# A nanobody against a Maribacter DUF4249 protein

A phenylalanine on a β-strand was the landmark of this site, an aromatic ring with acidic and polar residues close by. It belongs to the target, a DUF4249 family protein from Maribacter, of which the sequence here may be just one domain. The binder was a nanobody of 114 residues.

Target sequence: MKKIYLLFLVPFLFSFQCEDEIDPLYSSEFYIQNNSSIQLIWLNVDMEEIPIESMSDQFIGVSTDKDFLVPPSKTLAFNAITLYKKERSGDLTMVYLQRPIEDNLWSFDKLSQYEGIYQLIITNASLAP

Starting nanobody: QVQLVETGGGLVQPGGSLRLSCTASGFTSGYRLMTWYRQAPGKQRELVAVIDIYSNVINYTDSVRGRFTISRDNTKNMVYLQMNSLKPEDTAVYYCNVRRSDSWGQGTQVTVSS

Folding the sequences together gives this model.
């Protein structure tokens, strides 16, 4: 290999090793899955009432980190899960509360090394009478 | 096929603002989350902001929360990213996409430099 090529290659290799250490960002998505027989109303952090139809899911947040897939207890997207049913009067009745967030209550689906989905699965048994 | 075109990037000083625009076309059934990503030199593409096009529920990564605002114009099939209080760390090529799509636009460069 020619002297000029080797010298040129050494600076690039050293720069490449120093500059191009790429640690992918981990990304967690969070959903509520309504497997109950009723429409649920999710009250989000902005105090918006978001309907979640029976047998459907709802995106509720996303978090990224340089070191790990952020679990539900560590996301800044929410600090509690509050679900209501709408009464015939239009009033909301709380039927589910998770505060504090407990990671073991969420199902986890790892899509790749750097992407995961957490789902909070709500059934009729999950709801307050 | 999904086709994505990003515009609105530029050079701004720290503390400045930019508004990015995304035109997305060729949607197939089943796409739901419109997203903004960014990729800084030597780093992987990272998710920045998400909007659920059916419920309009929005979320952000922690580093941009309170500074960036994603929005959508349903009549024009456009998605926006309003970026305020820009920092040098926000320097990147910004991309919009449908979540988990393998199709990418060329992106738009945002440079925050004093």
């Amino acid at each position: 290999m020619k002297k000029i090529y080797l010298l040129f290659l050494v600076p690039f290799l050293f720069s490449f090793q120093c500059e191009d250490e790429i640690d992918p960002l981990y990304s967690s998505e969070f959903y509520i899955q309504n497997n109950s027989s009723i429409q649920l109303i999710w009250l989000n952090v902005d105090m918006e009432e978001i309907p979640i139809e029976s047998m459907s899911d709802q995106f509720i947040g996303v978090s990224t980190d340089k070191d790990f897939l952020v679990p539900p207890s560590k996301t800044l997207a929410f600090n509690a899960i509050t679900l209501y049913k709408k009464e015939r009067s239009g009033d909301l009745t709380m039927v589910y509360l998770q505060r504090p967030i407990e990671d073991n209550l969420w199902s986890f689906d790892k899509l790749s090394q750097y992407e995961g989905i957490y789902q909070l699965i709500i059934t009729n048994a999950s709801l307050a009478p | 096929q999904v086709q994505l075109v990003e515009t609105g990037g530029g050079l701004v000083q720290p503390g400045g603002s930019l508004r990015l625009s995304c035109t997305a076309s060729g949607f197939t059934s089943g796409y739901r989350l419109m997203t903004w990503y960014r990729q800084a030199p030597g780093k992987q593409r990272e998710l920045v902001a998400v909007i659920d096009i059916y419920s309009n529920v929005i979320n952000y990564t922690d580093s941009v929360r309170g500074r960036f605002t994603i929005s959508r114009d349903n009549t024009k099939n456009m998605v926006y990213l309003q970026m305020n209080s820009l920092k040098p760390e926000d320097t990147a090529v910004y991309y919009c996409n449908v979540r988990r799509s393998d199709s990418w636009g060329q992106g738009t460069q945002v440079t925050v430099s004093s």

All structures and outcomes here came from a predictive model, not from measurement, and real binding may differ. Numbering runs sequentially along each chain rather than by an antibody scheme.

In the starting model, the nanobody's Leu33, Val50 and Asn59 lay against that ring, the target's Phe59. Arg32 in CDR1 paired with the target's Asp57, while Arg99 and Arg100 in CDR3 paired with its Glu29. A script chose the substitutions, building each candidate on the running best.

## The CDR2 flank and CDR1

Versus the starting design, I58K was predicted to bind far better. Neither the isoleucine nor the lysine at this CDR2 position made steady contact with the target, so the contacts did not explain the gain. This candidate became the running best, and Lys58 was carried forward.

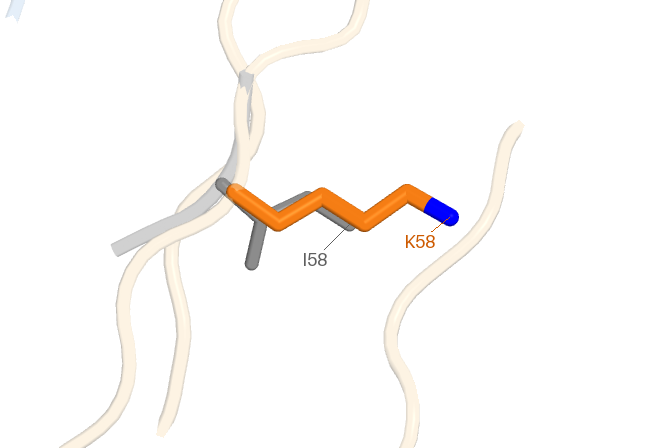
I58K, with the old side chain in gray and the new in orange; target residues, blue in these close-ups, are too distant to appear here. Here and below, any dashes link polar atoms that lie close in one sampled model; a bond that most other predictions lack is treated as absent in the text.

L33K was likely a large setback. Leu33 in CDR1 had rested on the target's Phe59, and with lysine there the model could not place the nanobody with confidence. A charged amine is costly to bury against an aromatic ring, which may have been the trouble. Leucine stayed.

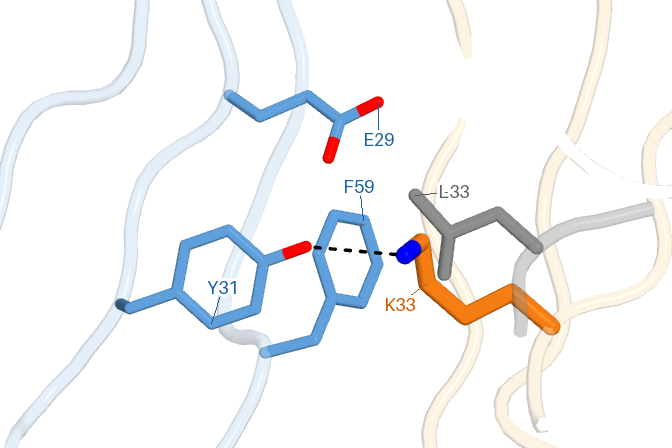
L33K beside the target's Glu29, Tyr31 and Phe59.

R32Y was expected to weaken the complex. Arg32 had formed a salt bridge with the target's Asp57, whereas the neutral tyrosine found no lasting partner. The framework's Gln44 gained contact with the target's Pro24 and a hydrogen bond to the backbone of Leu25, but these apparently did not repay the lost charge pair. Arg32 was retained.

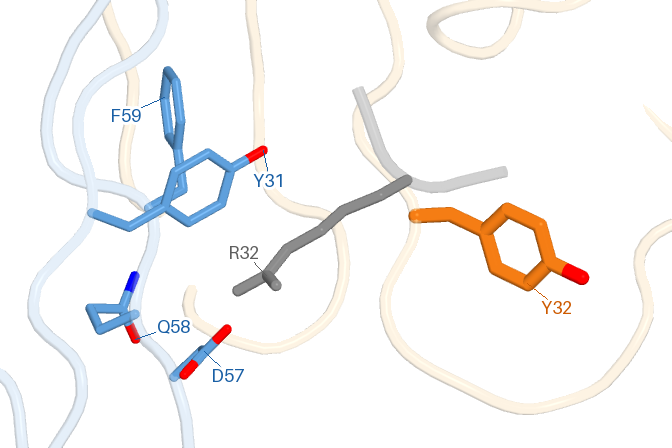
R32Y near the target's Tyr31, Asp57, Gln58 and Phe59.

## CDR2 along the target strand

Compared with the running best, S55D with N59G was predicted to bind far worse. Asp55 kept the hydrogen bond that serine had made to the target's Gln58. Asn59, though, had lain against the target's Phe59 and Gly61, and glycine only grazed Phe59 and Val62. Lost packing was a plausible cause, as was an added negative charge near an acidic surface; the pair could not separate them, and both were dropped.

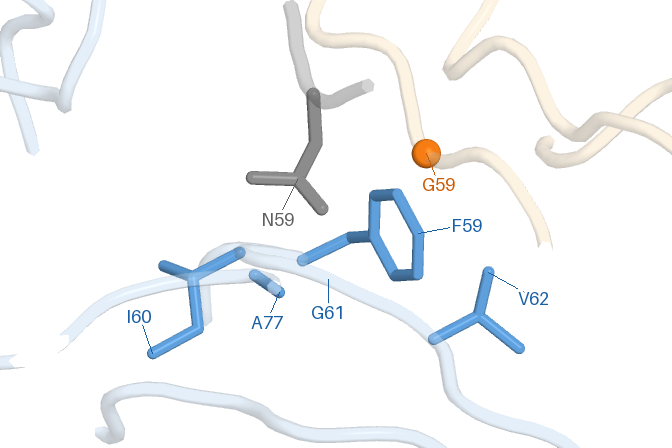
N59G opposite the target's Phe59, Gly61 and Val62.

At the same positions, S55T with N59Q was likely an improvement. Thr55 preserved the hydrogen bond to the target's Gln58 and, being a methyl group larger, also packed against it. Gln59 left the target's Phe59, lay over Gly61 and Val62, and hydrogen-bonded to the Val62 backbone, a reach suited to its longer amide side chain.

Elsewhere, the nanobody's Tyr37 met the target's Leu25, Arg65 formed a salt bridge with Asp46, and Arg99 packed against Glu29, while Val57 lost touch with Trp42. Neither substitution could take sole credit, and both entered the running best.

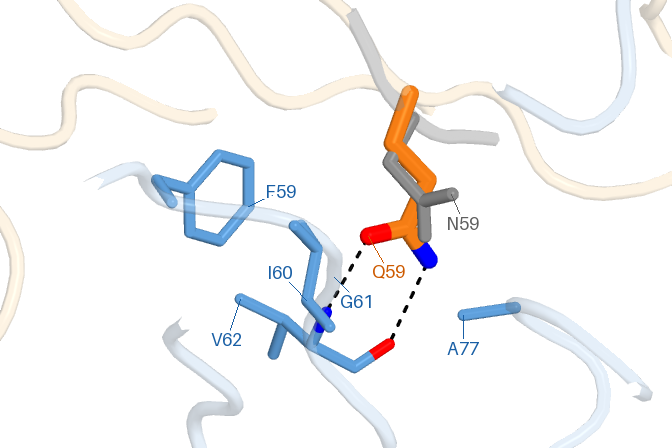
N59Q alongside the target's Phe59, Gly61 and Val62.

## CDR1 beside Phe59 and Asp57

On this new background, L33K was expected to weaken the complex greatly. Leu33 now touched the target's Glu29 as well as Phe59, and lysine again left the model without a reliable docking arrangement. One might have imagined it pairing with the glutamate, but the position seemed to need nonpolar bulk more than charge. Leucine remained.

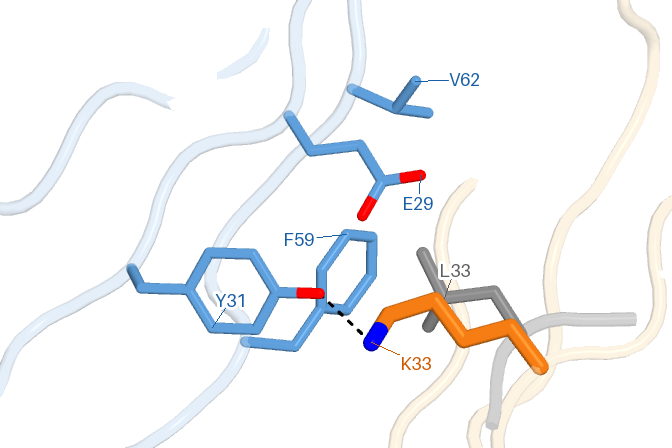
L33K among the target's Glu29, Tyr31, Phe59 and Val62.

Versus the running best, R32Y was predicted to bind far worse. This time tyrosine did hydrogen-bond to the target's Asp57, but a neutral hydroxyl was probably a poor replacement for the arginine's salt bridge. The nanobody's Asp52 gained a hydrogen bond to Gln58 while leaving Phe59, and Val57 regained Trp42. Leu33 lost the target's Glu29, and Tyr37 lost Leu25. The candidate was set aside.

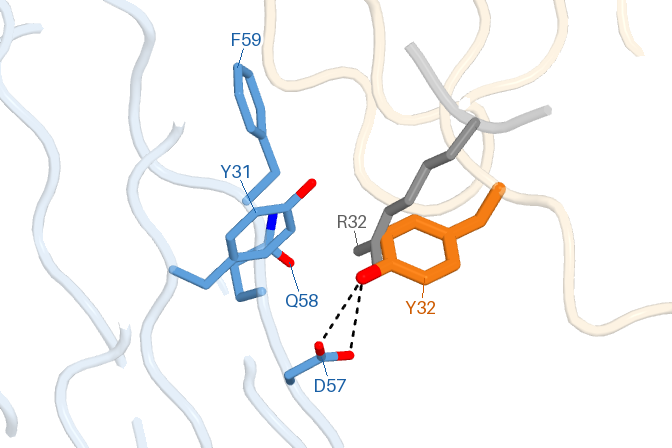
R32Y with the target's Asp57 and neighboring Tyr31, Gln58 and Phe59.

## The CDR2 hairpin and its neighbors

V57N was likely a large step backward. Val57 in CDR2 had packed against the target's Ile50; asparagine gave that up for a hydrogen bond to the backbone of Phe59, and the nanobody's Tyr37 came away from Leu25. A polar group must shed water to make such a bond, so the exchange may have returned less than the hydrophobic contact had provided. Valine was kept.

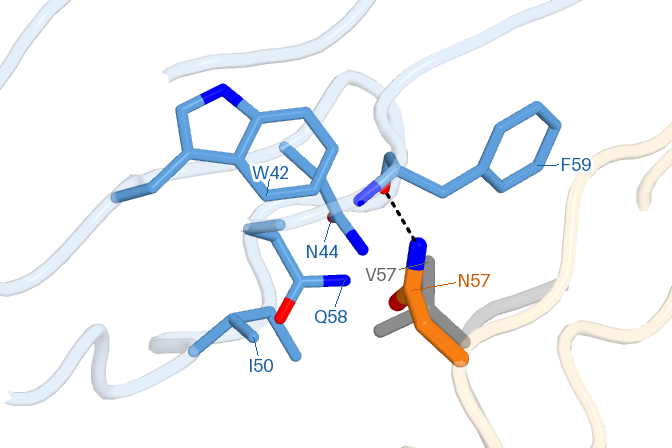
V57N near the target's Trp42, Ile50 and Phe59.

Y54I was expected to leave the complex essentially unchanged. Neither side chain at this CDR2 position engaged the target consistently, which fitted the neutral result. The running best kept its tyrosine.

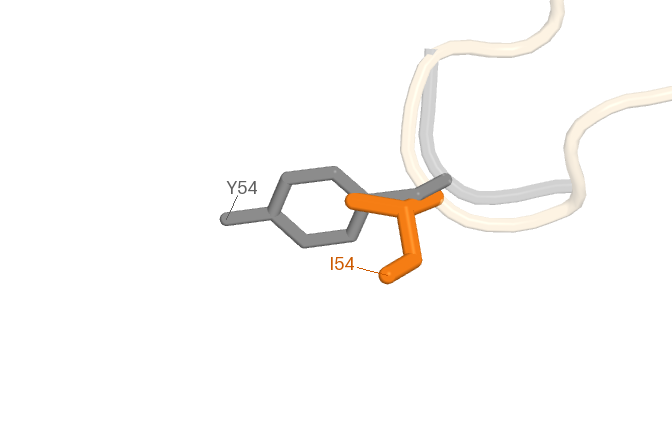
Y54I, with no target residue near enough to be drawn.

Against the running best, R32Y with Q59T was predicted to bind far worse. Tyr32 had no steady contact to replace the salt bridge to the target's Asp57. The shorter Thr59 packed on the target's Phe59, Gly61 and Val62 but lacked glutamine's backbone hydrogen bond. The nanobody also shifted on the target, with the same gains and losses at Leu33, Tyr37, Asp52 and Val57 as in the previous R32Y candidate. Since R32Y had been damaging alone, little could be concluded about threonine, and neither was adopted.

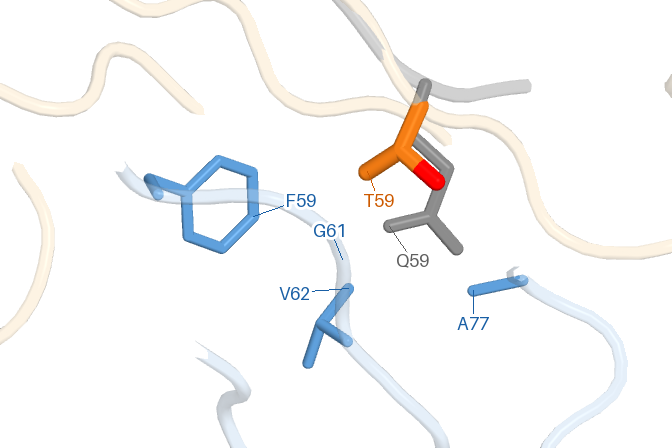
Q59T facing the target's Phe59, Gly61 and Val62.

Q59L with R99K was likely a major setback. In CDR3, Lys99 reproduced the arginine's contacts, hydrogen-bonding to the target's Ser27 and both packing and pairing with Glu29. Leu59 lay on the target's Phe59 and Gly61 but lost Val62, having no side-chain group able to bond to its backbone. That made position 59 the likelier culprit, although a cost from lysine could not be excluded. Both were discarded.

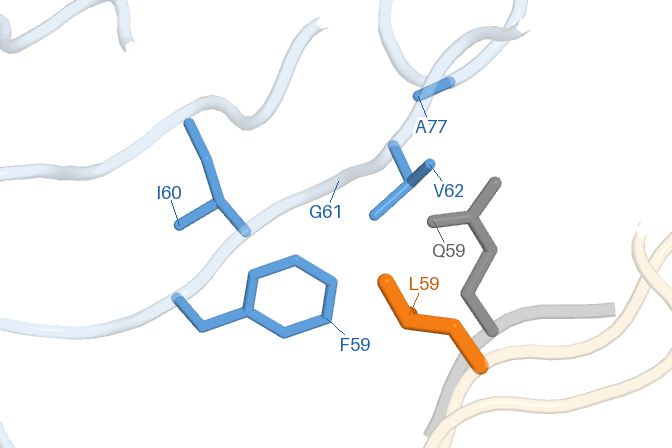
Q59L against the target's Phe59, Gly61 and Val62.

## Around the aromatic ring

R32Y with V57A was expected to weaken the complex severely. No trustworthy placement emerged, so there were no new contacts to read. The pair removed the charge facing the target's Asp57 and trimmed the side chain that had reached Ile50, and either loss could have contributed. The running best stood.

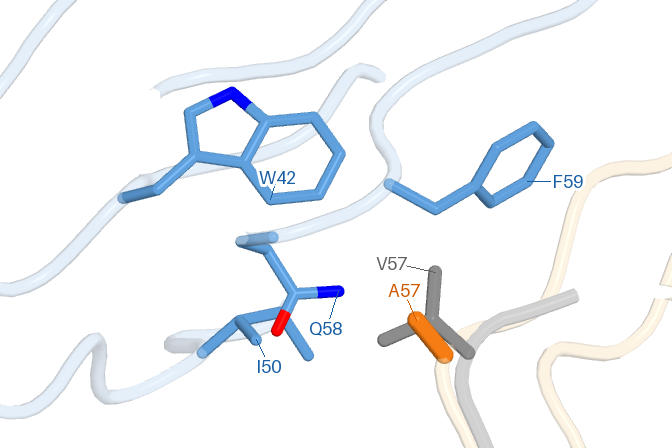
V57A near the target's Trp42, Ile50, Gln58 and Phe59.

Versus the running best, L33R with D52P was predicted to bind far worse. The nanobody's Leu33 and Asp52 had both touched the target's Phe59, and without them the model settled on no convincing complex. Arginine may have failed as lysine had at position 33, while proline could have distorted CDR2. Neither was kept.

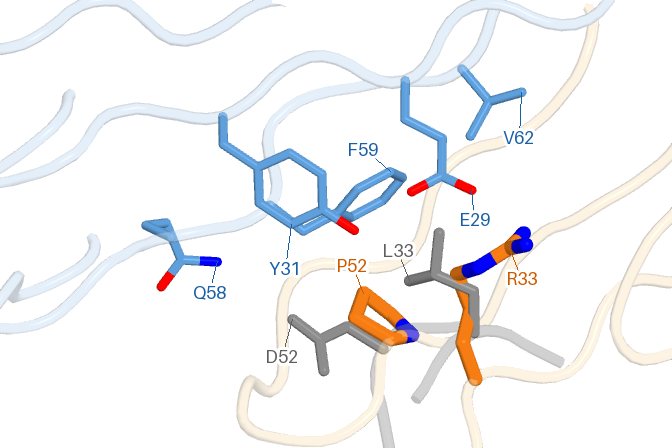
L33R and D52P, laid onto the earlier design's pose, around the target's Glu29, Gln58 and Phe59.

L33I with D52T was likely a setback. Both new side chains still packed on the target's Phe59, but Ile33 no longer reached Glu29. The nanobody's Arg32 also lost its salt bridge to Asp57, though Val57 regained Trp42. Isoleucine branches closer to the backbone than leucine, so shape may have mattered as well as hydrophobicity, but its effect was not isolated. The pair was dropped.

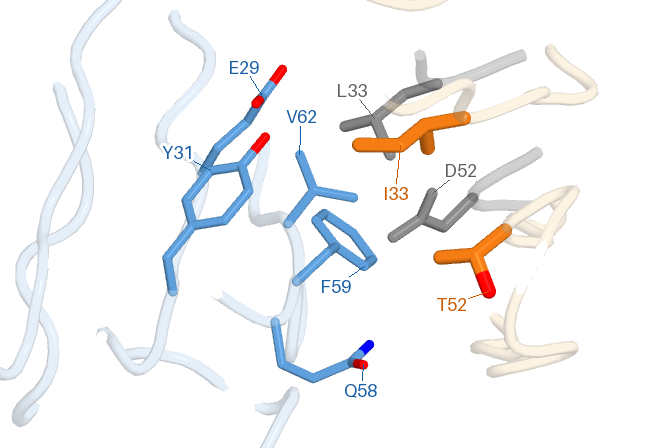
L33I and D52T around the target's Phe59, with Glu29 and Gln58 nearby.

## The charged rim and the contacts within it

R32N with R100S was expected to weaken the complex. Asn32 merely brushed the target's Tyr31, leaving its Asp57 without the salt bridge. In CDR3, Arg100 had paired with the target's Glu29 and lain against Leu111; serine offered only a hydrogen bond to Glu115. The neighboring Arg99 also lost its bond to the target's Ser27. Removing positive charge from an acidic surface plausibly accounted for the decline, and both arginines stayed.

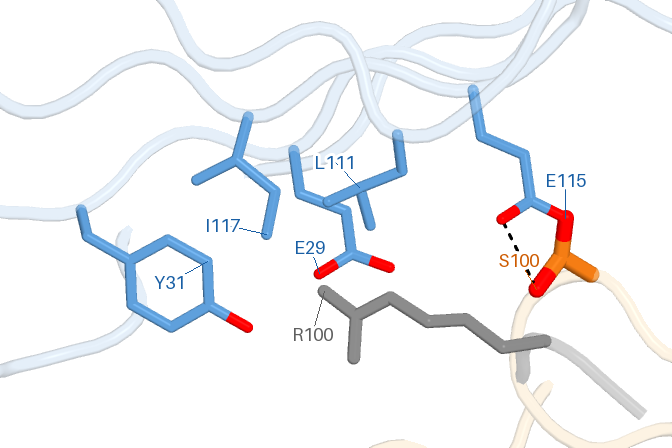
R100S near the target's Glu29, Leu111 and Glu115.

Relative to the running best, V50H was predicted to bind far worse. Val50 in CDR2 had nestled against the target's Phe59 and Val62, and with histidine the binding position became uncertain. A larger, polar ring probably fitted badly in this nonpolar space, and valine was retained.

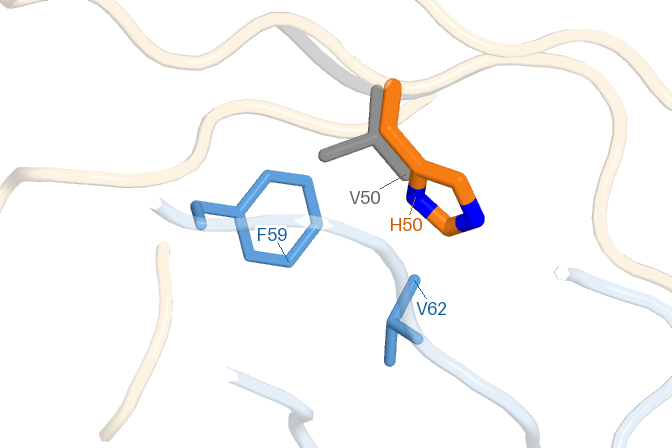
V50H against the target's Phe59 and Val62.

L33I with V57D was likely a large setback. It altered the side chain touching the target's Glu29 and Phe59 and put a carboxylate where valine had met Ile50, and the model found no dependable pose. Ile33 had allowed docking in an earlier candidate, so suspicion fell more on the new aspartate, without proof. Neither went forward.

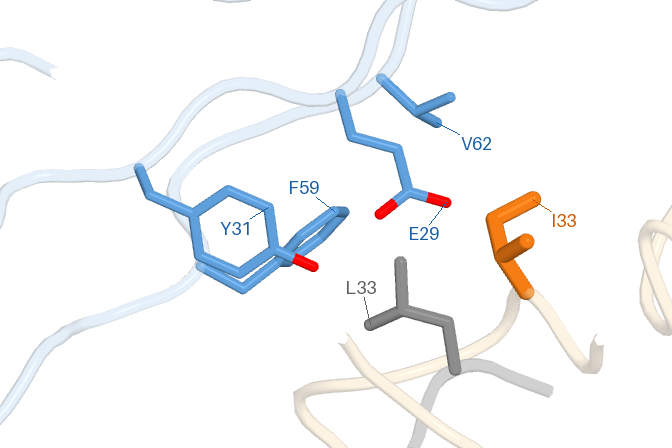
L33I beside the target's Glu29, Tyr31, Phe59 and Val62.

I53L with Y54R was expected to strengthen the complex. Position 53 in CDR2 made no steady target contact with either side chain. Arg54, unlike the tyrosine before it, reached the target's Asp57, forming a salt bridge and a hydrogen bond to its backbone. Its length and charge offered the likeliest explanation, especially as isoleucine there had made little difference, though Leu53 may have contributed. Both were carried forward.

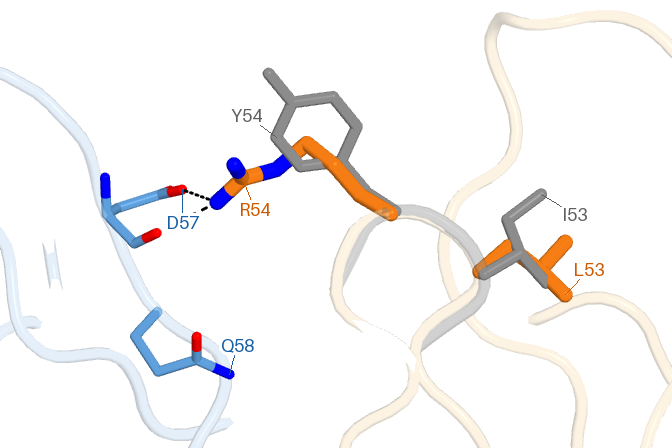
Y54R and I53L near the target's Asp57 and Gln58.

## The assembled interface

That candidate was the best overall, combining I53L, Y54R, S55T, I58K and N59Q. Its interface was modelled confidently, and it was predicted to bind far better than the starting nanobody.

Final nanobody: QVQLVETGGGLVQPGGSLRLSCTASGFTSGYRLMTWYRQAPGKQRELVAVIDLRTNVKQYTDSVRGRFTISRDNTKNMVYLQMNSLKPEDTAVYYCNVRRSDSWGQGTQVTVSS

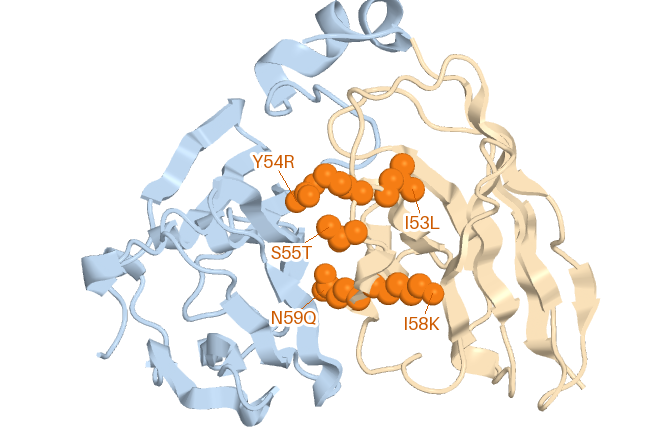
The whole final complex, with the target in pale blue, the nanobody in pale orange and the side chains that differ from the start as orange spheres.

The predictions favored a compact hydrophobic center, with the nanobody's Leu33 and Val50 on the target's Phe59 and Val57 on its Ile50. Around this they favored long, positive side chains: Arg32 and Arg54 at the target's Asp57, and Arg99 and Arg100 at its Glu29. Along the strand, the preferred pairing was a small hydroxyl-bearing Thr55 at the target's Gln58 and a Gln59 amide reaching its Val62 backbone. Lys58 was favored too, for reasons the contacts did not reveal.

The models argued against charged or polar replacements at nanobody positions 33, 50 and 57, and against giving up the charge of Arg32. Less directly, since those substitutions came in pairs, they also discouraged replacing Arg100 or removing the amide at position 59.